# Mutations in a minibinder designed against a GCN5 family acetyltransferase

The target was a GCN5 family acetyltransferase from Pseudomonadota.

Target sequence: MNVHPLVRSADIGDAMSIQSLYRQLVDDEKVNVSEQQLQEIGDDSRAQLFVCEVDDTVCGTVLVSLCLDVMYGQQPFAVVENFVVDTACRGRGIGRTLFREAENFCRTRNASKIMLLSSISRESAHRFFEGVGFRTDFKRGFVKYRSQFD

Starting binder sequence: MSELLKLATEVQDAYDKKARERSHEIYALSKSKSPKAAARVEVLRQEIRAYSLVSQRIIDELFALEQ

Structure prediction before any mutation:
Amino acid sequence: MNVHPLVRSADIGDAMSIQSLYRQLVDDEKVNVSEQQLQEIGDDSRAQLFVCEVDDTVCGTVLVSLCLDVMYGQQPFAVVENFVVDTACRGRGIGRTLFREAENFCRTRNASKIMLLSSISRESAHRFFEGVGFRTDFKRGFVKYRSQFD
Amino acid sequence: MSELLKLATEVQDAYDKKARERSHEIYALSKSKSPKAAARVEVLRQEIRAYSLVSQRIIDELFALEQ
């Protein structure tokens, strides 16, 4: 029995597990993780979707996207989204293990920074992100949802 | 991009590919209930674990050299 977290790239067989995790992150019936999209993400060098297993069960995930930039030559920047650890698996270092590998991916791709946004109400997530080195005083976040587009 | 950074990227990509190939095979085998398929799945999971841990260790060492 494997008791240590194992981070690896997501694959098409992870679709149901990732969908379940996303439904814990957002309460939205429109969440739809397809095998085709997982394959496309896996083939795209500008993205990495990680999963973390404990005891052969996918217990967490994070999506890292490299964004094109022209300000510093070819140096990209990174956005992290969809970071979630199964509530049944909390307190086992899974989030830190996932973020360490996400950060290593960003280092290998020479990203200038990692940015993310977290809903105001998610206080434990805020503490986690601050604990791994994110700062809230460098920038102000702005979000505009599609329903508010003119 | 430094030579160490390029090497870390190559290591990461190569081992990620090995792990993904095994995950594909696991998914295909999941459609069988035979004991032989189950045994093969367990071997593949251990290979994925090994590749992931080795890759992570090598990348950590390469970043340590760059400092």
């Amino acid at each position: 029995m494997n008791v240590h977290p194992l981070v690896r790239s997501a694959d098409i067989g992870d679709a149901m597990s990732i969908q379940s995790l996303y439904r814990q992150l957002v309460d939205d019936e429109k969440v739809n993780v397809s095998e085709q999209q997982l394959q496309e993400i896996g083939d795209d060098s500008r993205a990495q979707l990680f999963v973390c297993e404990v005891d052969d069960t996918v217990c967490g995930t994070v999506l890292v996207s490299l964004c094109l930039d022209v300000m510093y030559g070819q140096q990209p920047f990174a956005v992290v989204e969809n970071f979630v650890v199964d509530t049944a698996c909390r307190g086992r270092g899974i989030g830190r293990t996932l973020f360490r590998e996400a950060e290593n991916f960003c280092r290998t791709r020479n990203a200038s920074k990692i940015m993310l946004l977290s809903s105001i109400s998610r206080e434990s997530a805020h503490r986690f992100f601050e604990g791994v080195g994110f700062r809230t005083d460098f920038k102000r976040g702005f979000v505009k949802y599609r329903s508010q587009f003119d | 991009m430094s030579e160490l950074l390029k090497l870390a990227t190559e290591v990461q990509d190569a081992y990620d590919k090995k792990a993904r190939e095994r995950s594909h095979e696991i998914y295909a085998l999941s459609k069988s209930k035979s004991p032989k398929a189950a045994a093969r799945v367990e071997v593949l999971r251990q290979e994925i674990r090994a590749y992931s841990l080795v890759s992570q260790r090598i990348i950590d060492e390469l970043f340590a050299l760059e400092q």

All structures and binding effects described here were predicted computationally, and none was measured.

## Step 1: R20E

In simulations of the complex, the R20E variant was predicted to bind less favorably than the starting design, which remained the current lead. In binder helix 1, R20 had rested against target S9 and G42. The glutamate instead lay near the like-charged target D43, and the binder shifted, rearranging several other contacts. Charge repulsion plausibly contributed to the loss.

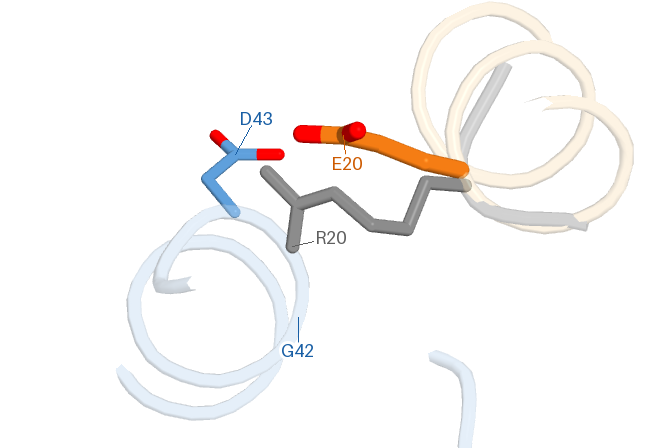
R20E near target G42 and D43, with the old binder superposed on the new pose, the old side chain gray, the new one orange and target residues blue. Here and below, any dashes link polar atoms that lie close in one sampled model; the text goes by what most predictions agree on, which may be fewer bonds.

## Step 2: L53Q and Q56I

After L53Q and Q56I, the binder was predicted to bind much as before, and neither was kept. In binder helix 2, position 53 stayed at the margin of the interface. Q56 had hydrogen-bonded to the backbone of target V7, whereas I56 packed against target V7, R8, F50 and E101 in a shifted pose. Broader packing may have offset the lost bond.

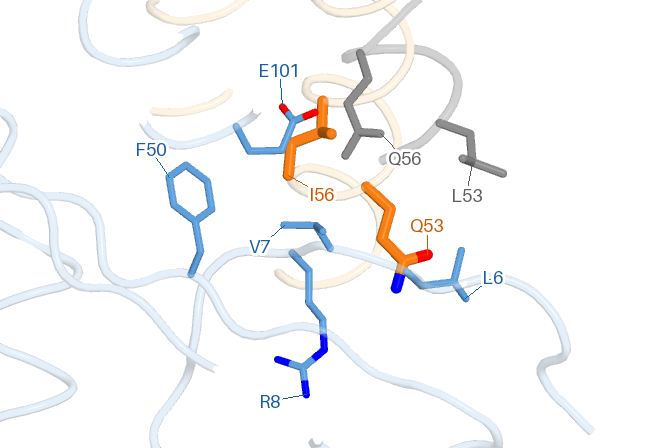
Q56I and L53Q with target L6, V7, R8, F50 and E101.

## Step 3: S52E

With S52E, the modelled binder held the target far more loosely than the current lead did, and the mutation was dropped. S52, in binder helix 2, had only grazed target strand residues L6, V7 and R8. The variant could not be placed reliably. Despite the nearby positive charge, the site may have lacked room for glutamate.

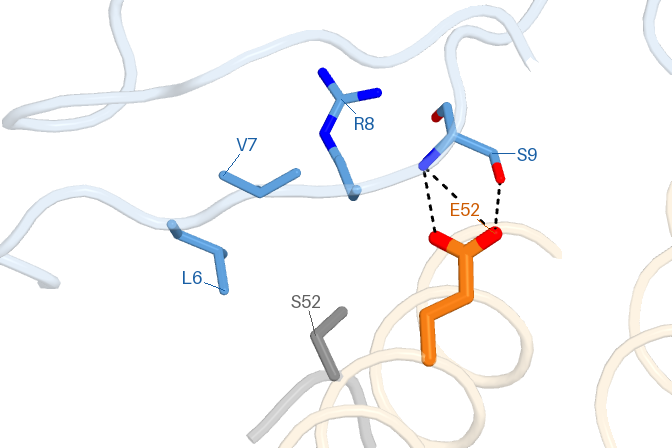
S52E beside target L6, V7, R8 and S9.

## Step 4: S23R

S23R increased the binder's predicted affinity and entered the current lead. Like serine, the helix 1 arginine packed against target loop residue D11, but it also reached the backbone of target G42 to form a hydrogen bond. The pose shifted, and other changes included a new salt bridge from binder D16 to target R109 and the separation of binder Y27 from target E35. Both the longer reach and the repositioning may have helped.

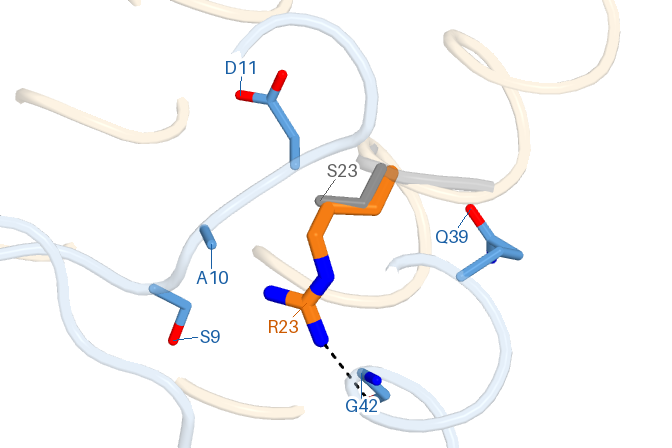
S23R with target S9, A10, D11, Q39 and G42, the old binder superposed on the new pose.

## Step 5: R23Y, S30L and F63W

Together, R23Y, S30L and F63W were computed to be strongly unfavorable for binding and were discarded. Previously, binder R23 had bonded to target G42, binder S30 had brushed target I12, and binder F63 had lain against target N104, R107 and T108. Tyrosine probably could not reproduce the arginine's bond, but no dependable pose emerged and no single mutation could be blamed.

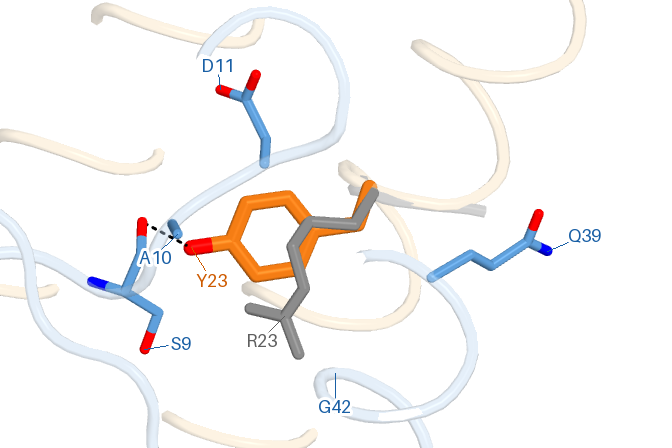
R23Y with target S9, A10, D11, Q39 and G42.

## Step 6: Q56N

The Q56N variant showed a gain in predicted affinity and became the current lead. Asparagine, one methylene shorter, preserved both the hydrogen bond to the target V7 backbone and the packing against target E101. Binder R45 and I59 gained contact with target G13 and N104, respectively, while binder T9 lost its bond to target T108. The shorter amide may have let helix 2 settle closer.

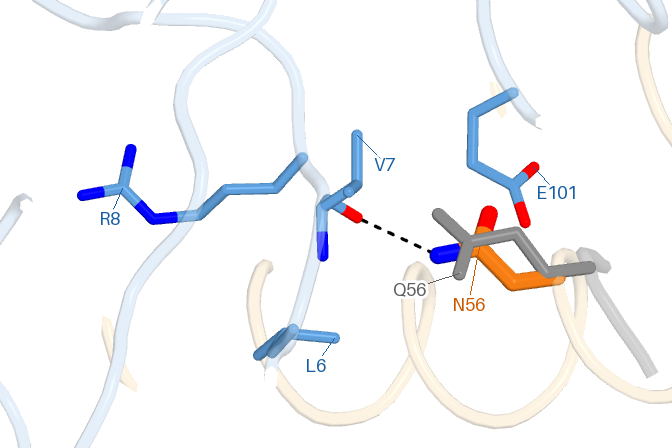
Q56N with target L6, V7, R8 and E101.

## Step 7: R20Y

In simulations, the R20Y variant was predicted to bind far less favorably than the current lead and was rejected. Binder R20 by then made only glancing contact with target G42 and D43, yet the tyrosine variant had no well-defined binding mode. Direct contacts did not explain so large a loss. Taken with R20E, it suggested that positive charge near the acidic target D43 mattered.

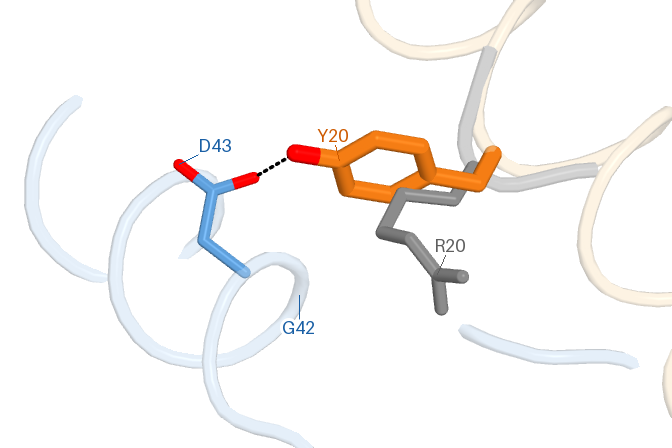
R20Y near target G42 and D43.

## Step 8: A8H

After A8H, the binder was expected to bind much more loosely, so alanine stayed. Both side chains at this helix 1 position only skimmed target T108. Binder L5 and T9 gained contacts with that threonine as binder F63 left it, and binder Q12 lost its hydrogen bond to target R109. These exchanges did not clearly account for the size of the effect.

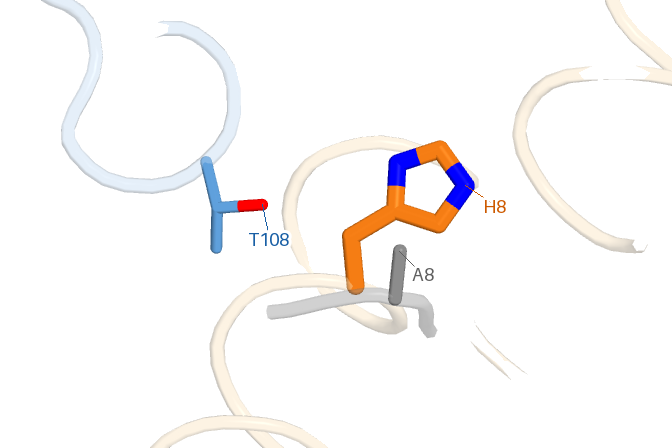
A8H beside target T108.

## Step 9: R49Y

With R49Y, the binder's predicted hold on the target was far weaker than the current lead's, and the mutation was dropped. R49, in binder helix 2, had packed against target L6 and formed a salt bridge with target E53, despite the like-charged target R8 nearby. The variant yielded no trustworthy pose, perhaps because neutral tyrosine could not supply that bridge.

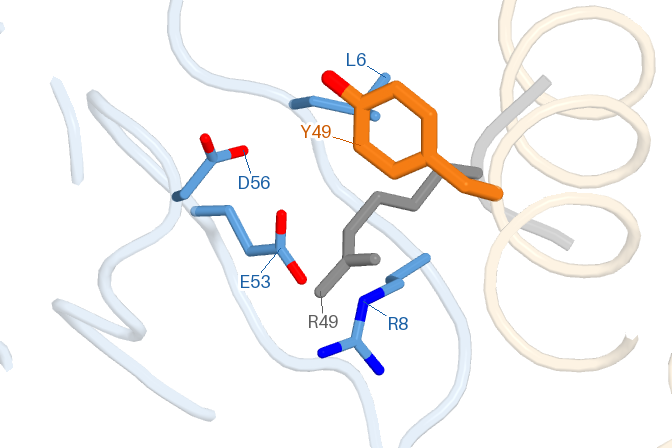
R49Y with target L6, R8, E53 and D56.

## Step 10: I59V

I59V did not appreciably alter the computed affinity and was not adopted. In binder helix 2, both isoleucine and valine packed against target helix residue N104, suggesting that the extra carbon contributed little.

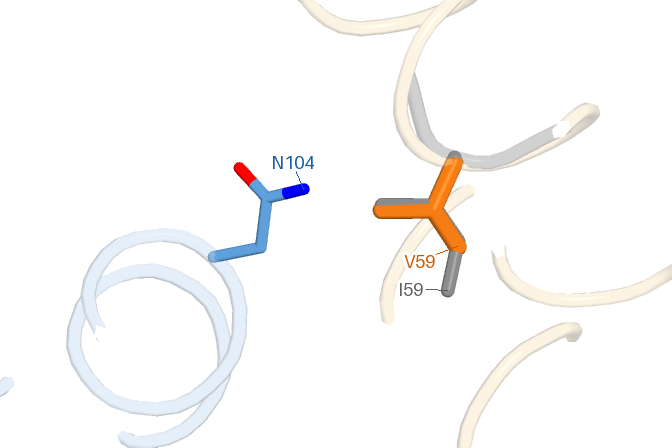
I59V beside target N104.

## Step 11: R49E

R49E was predicted to be highly unfavorable for binding, and arginine was retained. No reliable complex was obtained. Glutamate might have complemented target R8, but would probably have repelled target E53, the arginine's salt-bridge partner. Both substitutions at binder position 49 thus pointed to a need for positive charge.

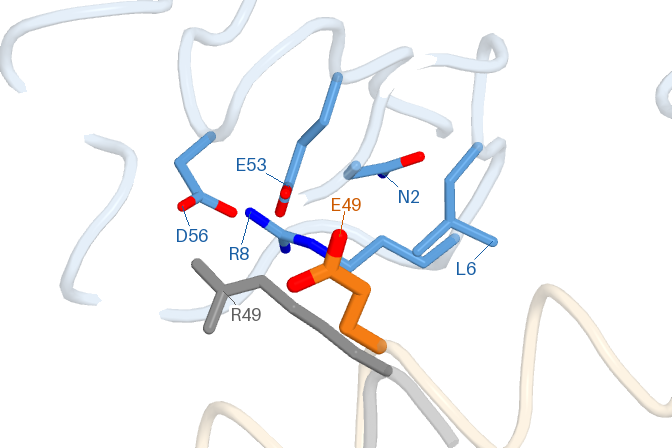
R49E with target N2, L6, R8, E53 and D56, the variant superposed on the earlier design's pose.

## Step 12: L53A and F63Y

The variant carrying L53A and F63Y showed a loss in modelled affinity and was set aside. Alanine gave up most of the leucine's contact with target L6. The tyrosine lay against target R100 instead of target N104, R107 and T108, where phenylalanine had rested. Either change in packing could have been responsible.

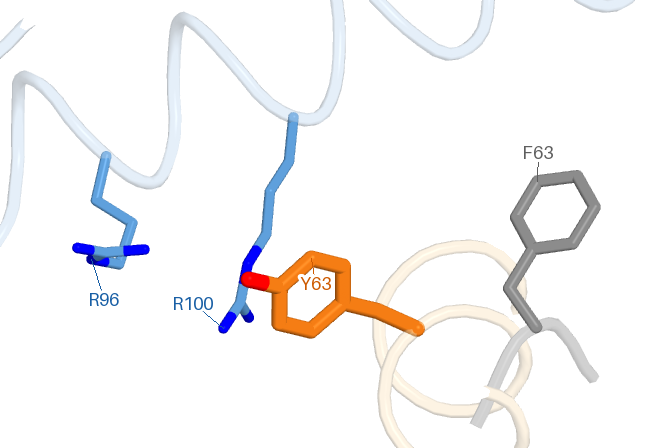
F63Y with target R96 and R100, the old binder superposed on the new pose.

## Step 13: S52A and L53R

In simulations, the variant with S52A and L53R was predicted to bind more favorably than the current lead, which it replaced. Binder positions 52 and 53 still packed against target R8 and L6, respectively, so the contacts did not explain the gain. Alanine may have stabilized the helix while arginine's aliphatic stem stood in for leucine, but neither mutation was tested alone.

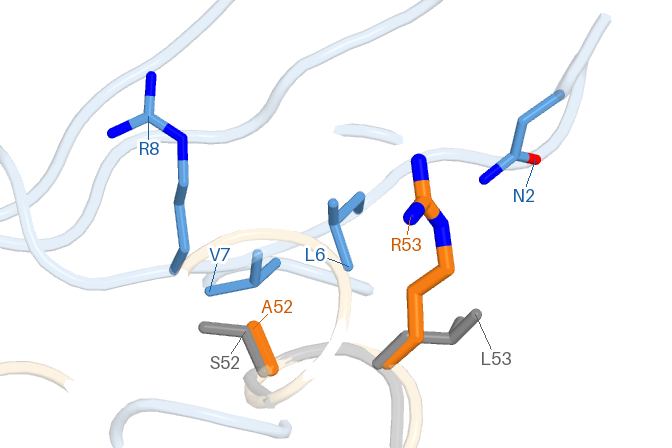
S52A and L53R with target N2, L6, V7 and R8.

## Step 14: L5E and H24R

After L5E and H24R, the binder was predicted to bind about as before, and the current lead stood. In binder helix 1, L5 had lightly touched target R107 and T108, whereas glutamate made no lasting contact. Binder R24 replaced the histidine's hydrogen bond and packing at target D43 with a salt bridge. The two effects may have been small or may have cancelled.

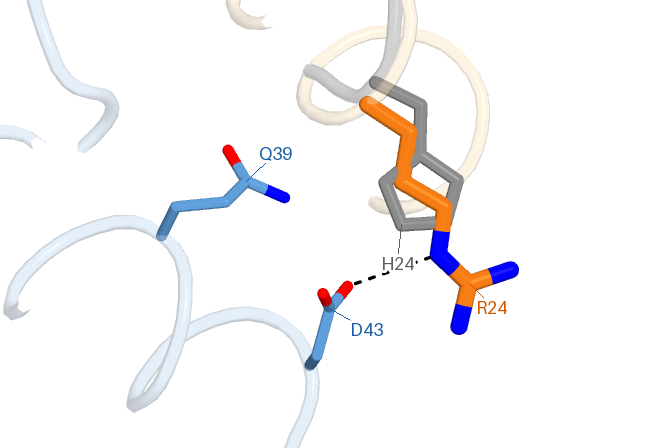
H24R with target Q39 and D43.

## Step 15: R23S

With the reversion R23S, the modelled binder held the target more loosely than the current lead did, so arginine stayed. Serine lost the hydrogen bond to the target G42 backbone and scarcely reached target D11 and Q39. This supported the inference from step 4 that arginine's reach was useful here.

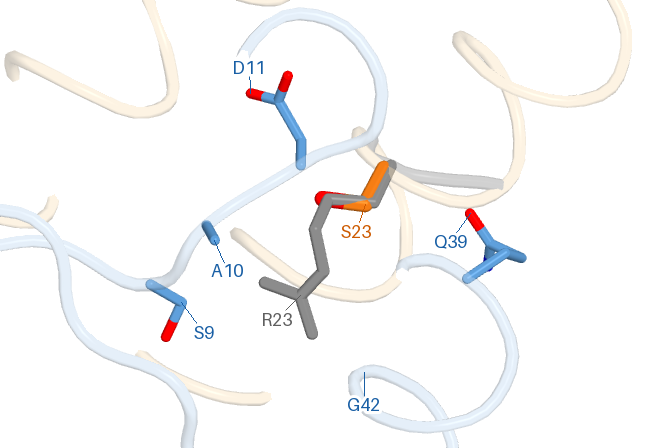
R23S with target S9, A10, D11, Q39 and G42.

## Step 16: H24R, D60N and E61A

Jointly, H24R, D60N and E61A increased the predicted affinity, and all were kept. Binder R24 again formed a salt bridge with target D43. In binder helix 2, D60 had paired with target R100 and hydrogen-bonded to target N104, but lay near the like-charged target E101. Neutral N60 hydrogen-bonded to each of them, plausibly relieving repulsion. Binder position 61 made no persistent contact before or after.

Elsewhere, binder Y15 and D16 gained hydrogen bonds to target S9 and Q48, respectively, while binder Q12 lost its bond to target T108. The improvement could not be assigned to any one mutation.

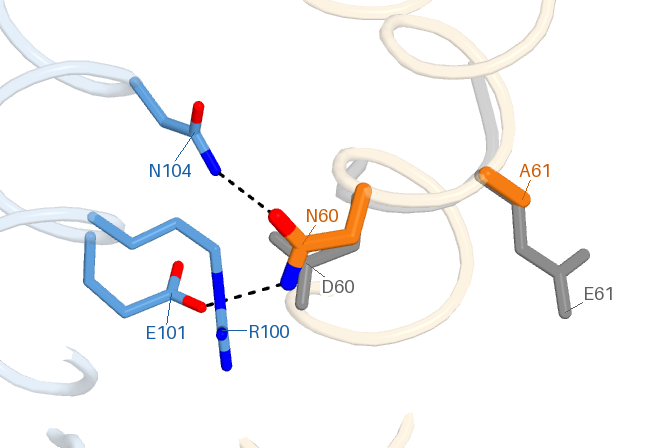
D60N and E61A with target R100, E101 and N104.

## Final design

The best design carried S23R, H24R, S52A, L53R, Q56N, D60N and E61A. Its interface was modelled with confidence, and its predicted binding was far better than that of the starting design.

Final binder sequence: MSELLKLATEVQDAYDKKARERRREIYALSKSKSPKAAARVEVLRQEIRAYARVSNRIINALFALEQ

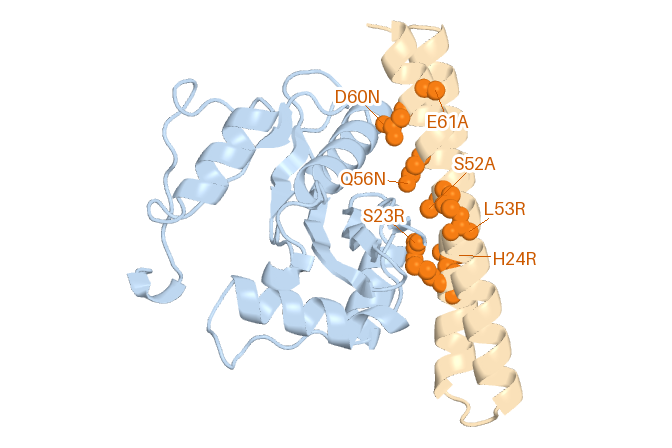
The whole final complex, with the target pale blue, the binder pale orange and side chains that differ from the start as orange spheres.

## What the predictions favored

On binder helix 1, the predictions favored arginine facing the target's acidic surface around D11 and D43. The evidence was clearest at binder positions 20 and 23, as R24 was tested only in combination. Binder D13 and D16, never varied, supplied negative charge opposite target R109.

On binder helix 2, they favored arginine at 49 to pair with target E53 and a short amide at 56 to bond to the target V7 backbone. Isoleucine and valine served about equally at 59. More tentatively, combined mutations supported a small residue at 52, a side chain at 53 long enough to reach target L6, a neutral amide at 60 between target R100 and E101, and phenylalanine at 63 against target N104, R107 and T108.

The binder changes to avoid, by these predictions, were glutamate or tyrosine at 20 and 49, serine at 23, and larger side chains at two lightly contacting positions: histidine at 8 and glutamate at 52.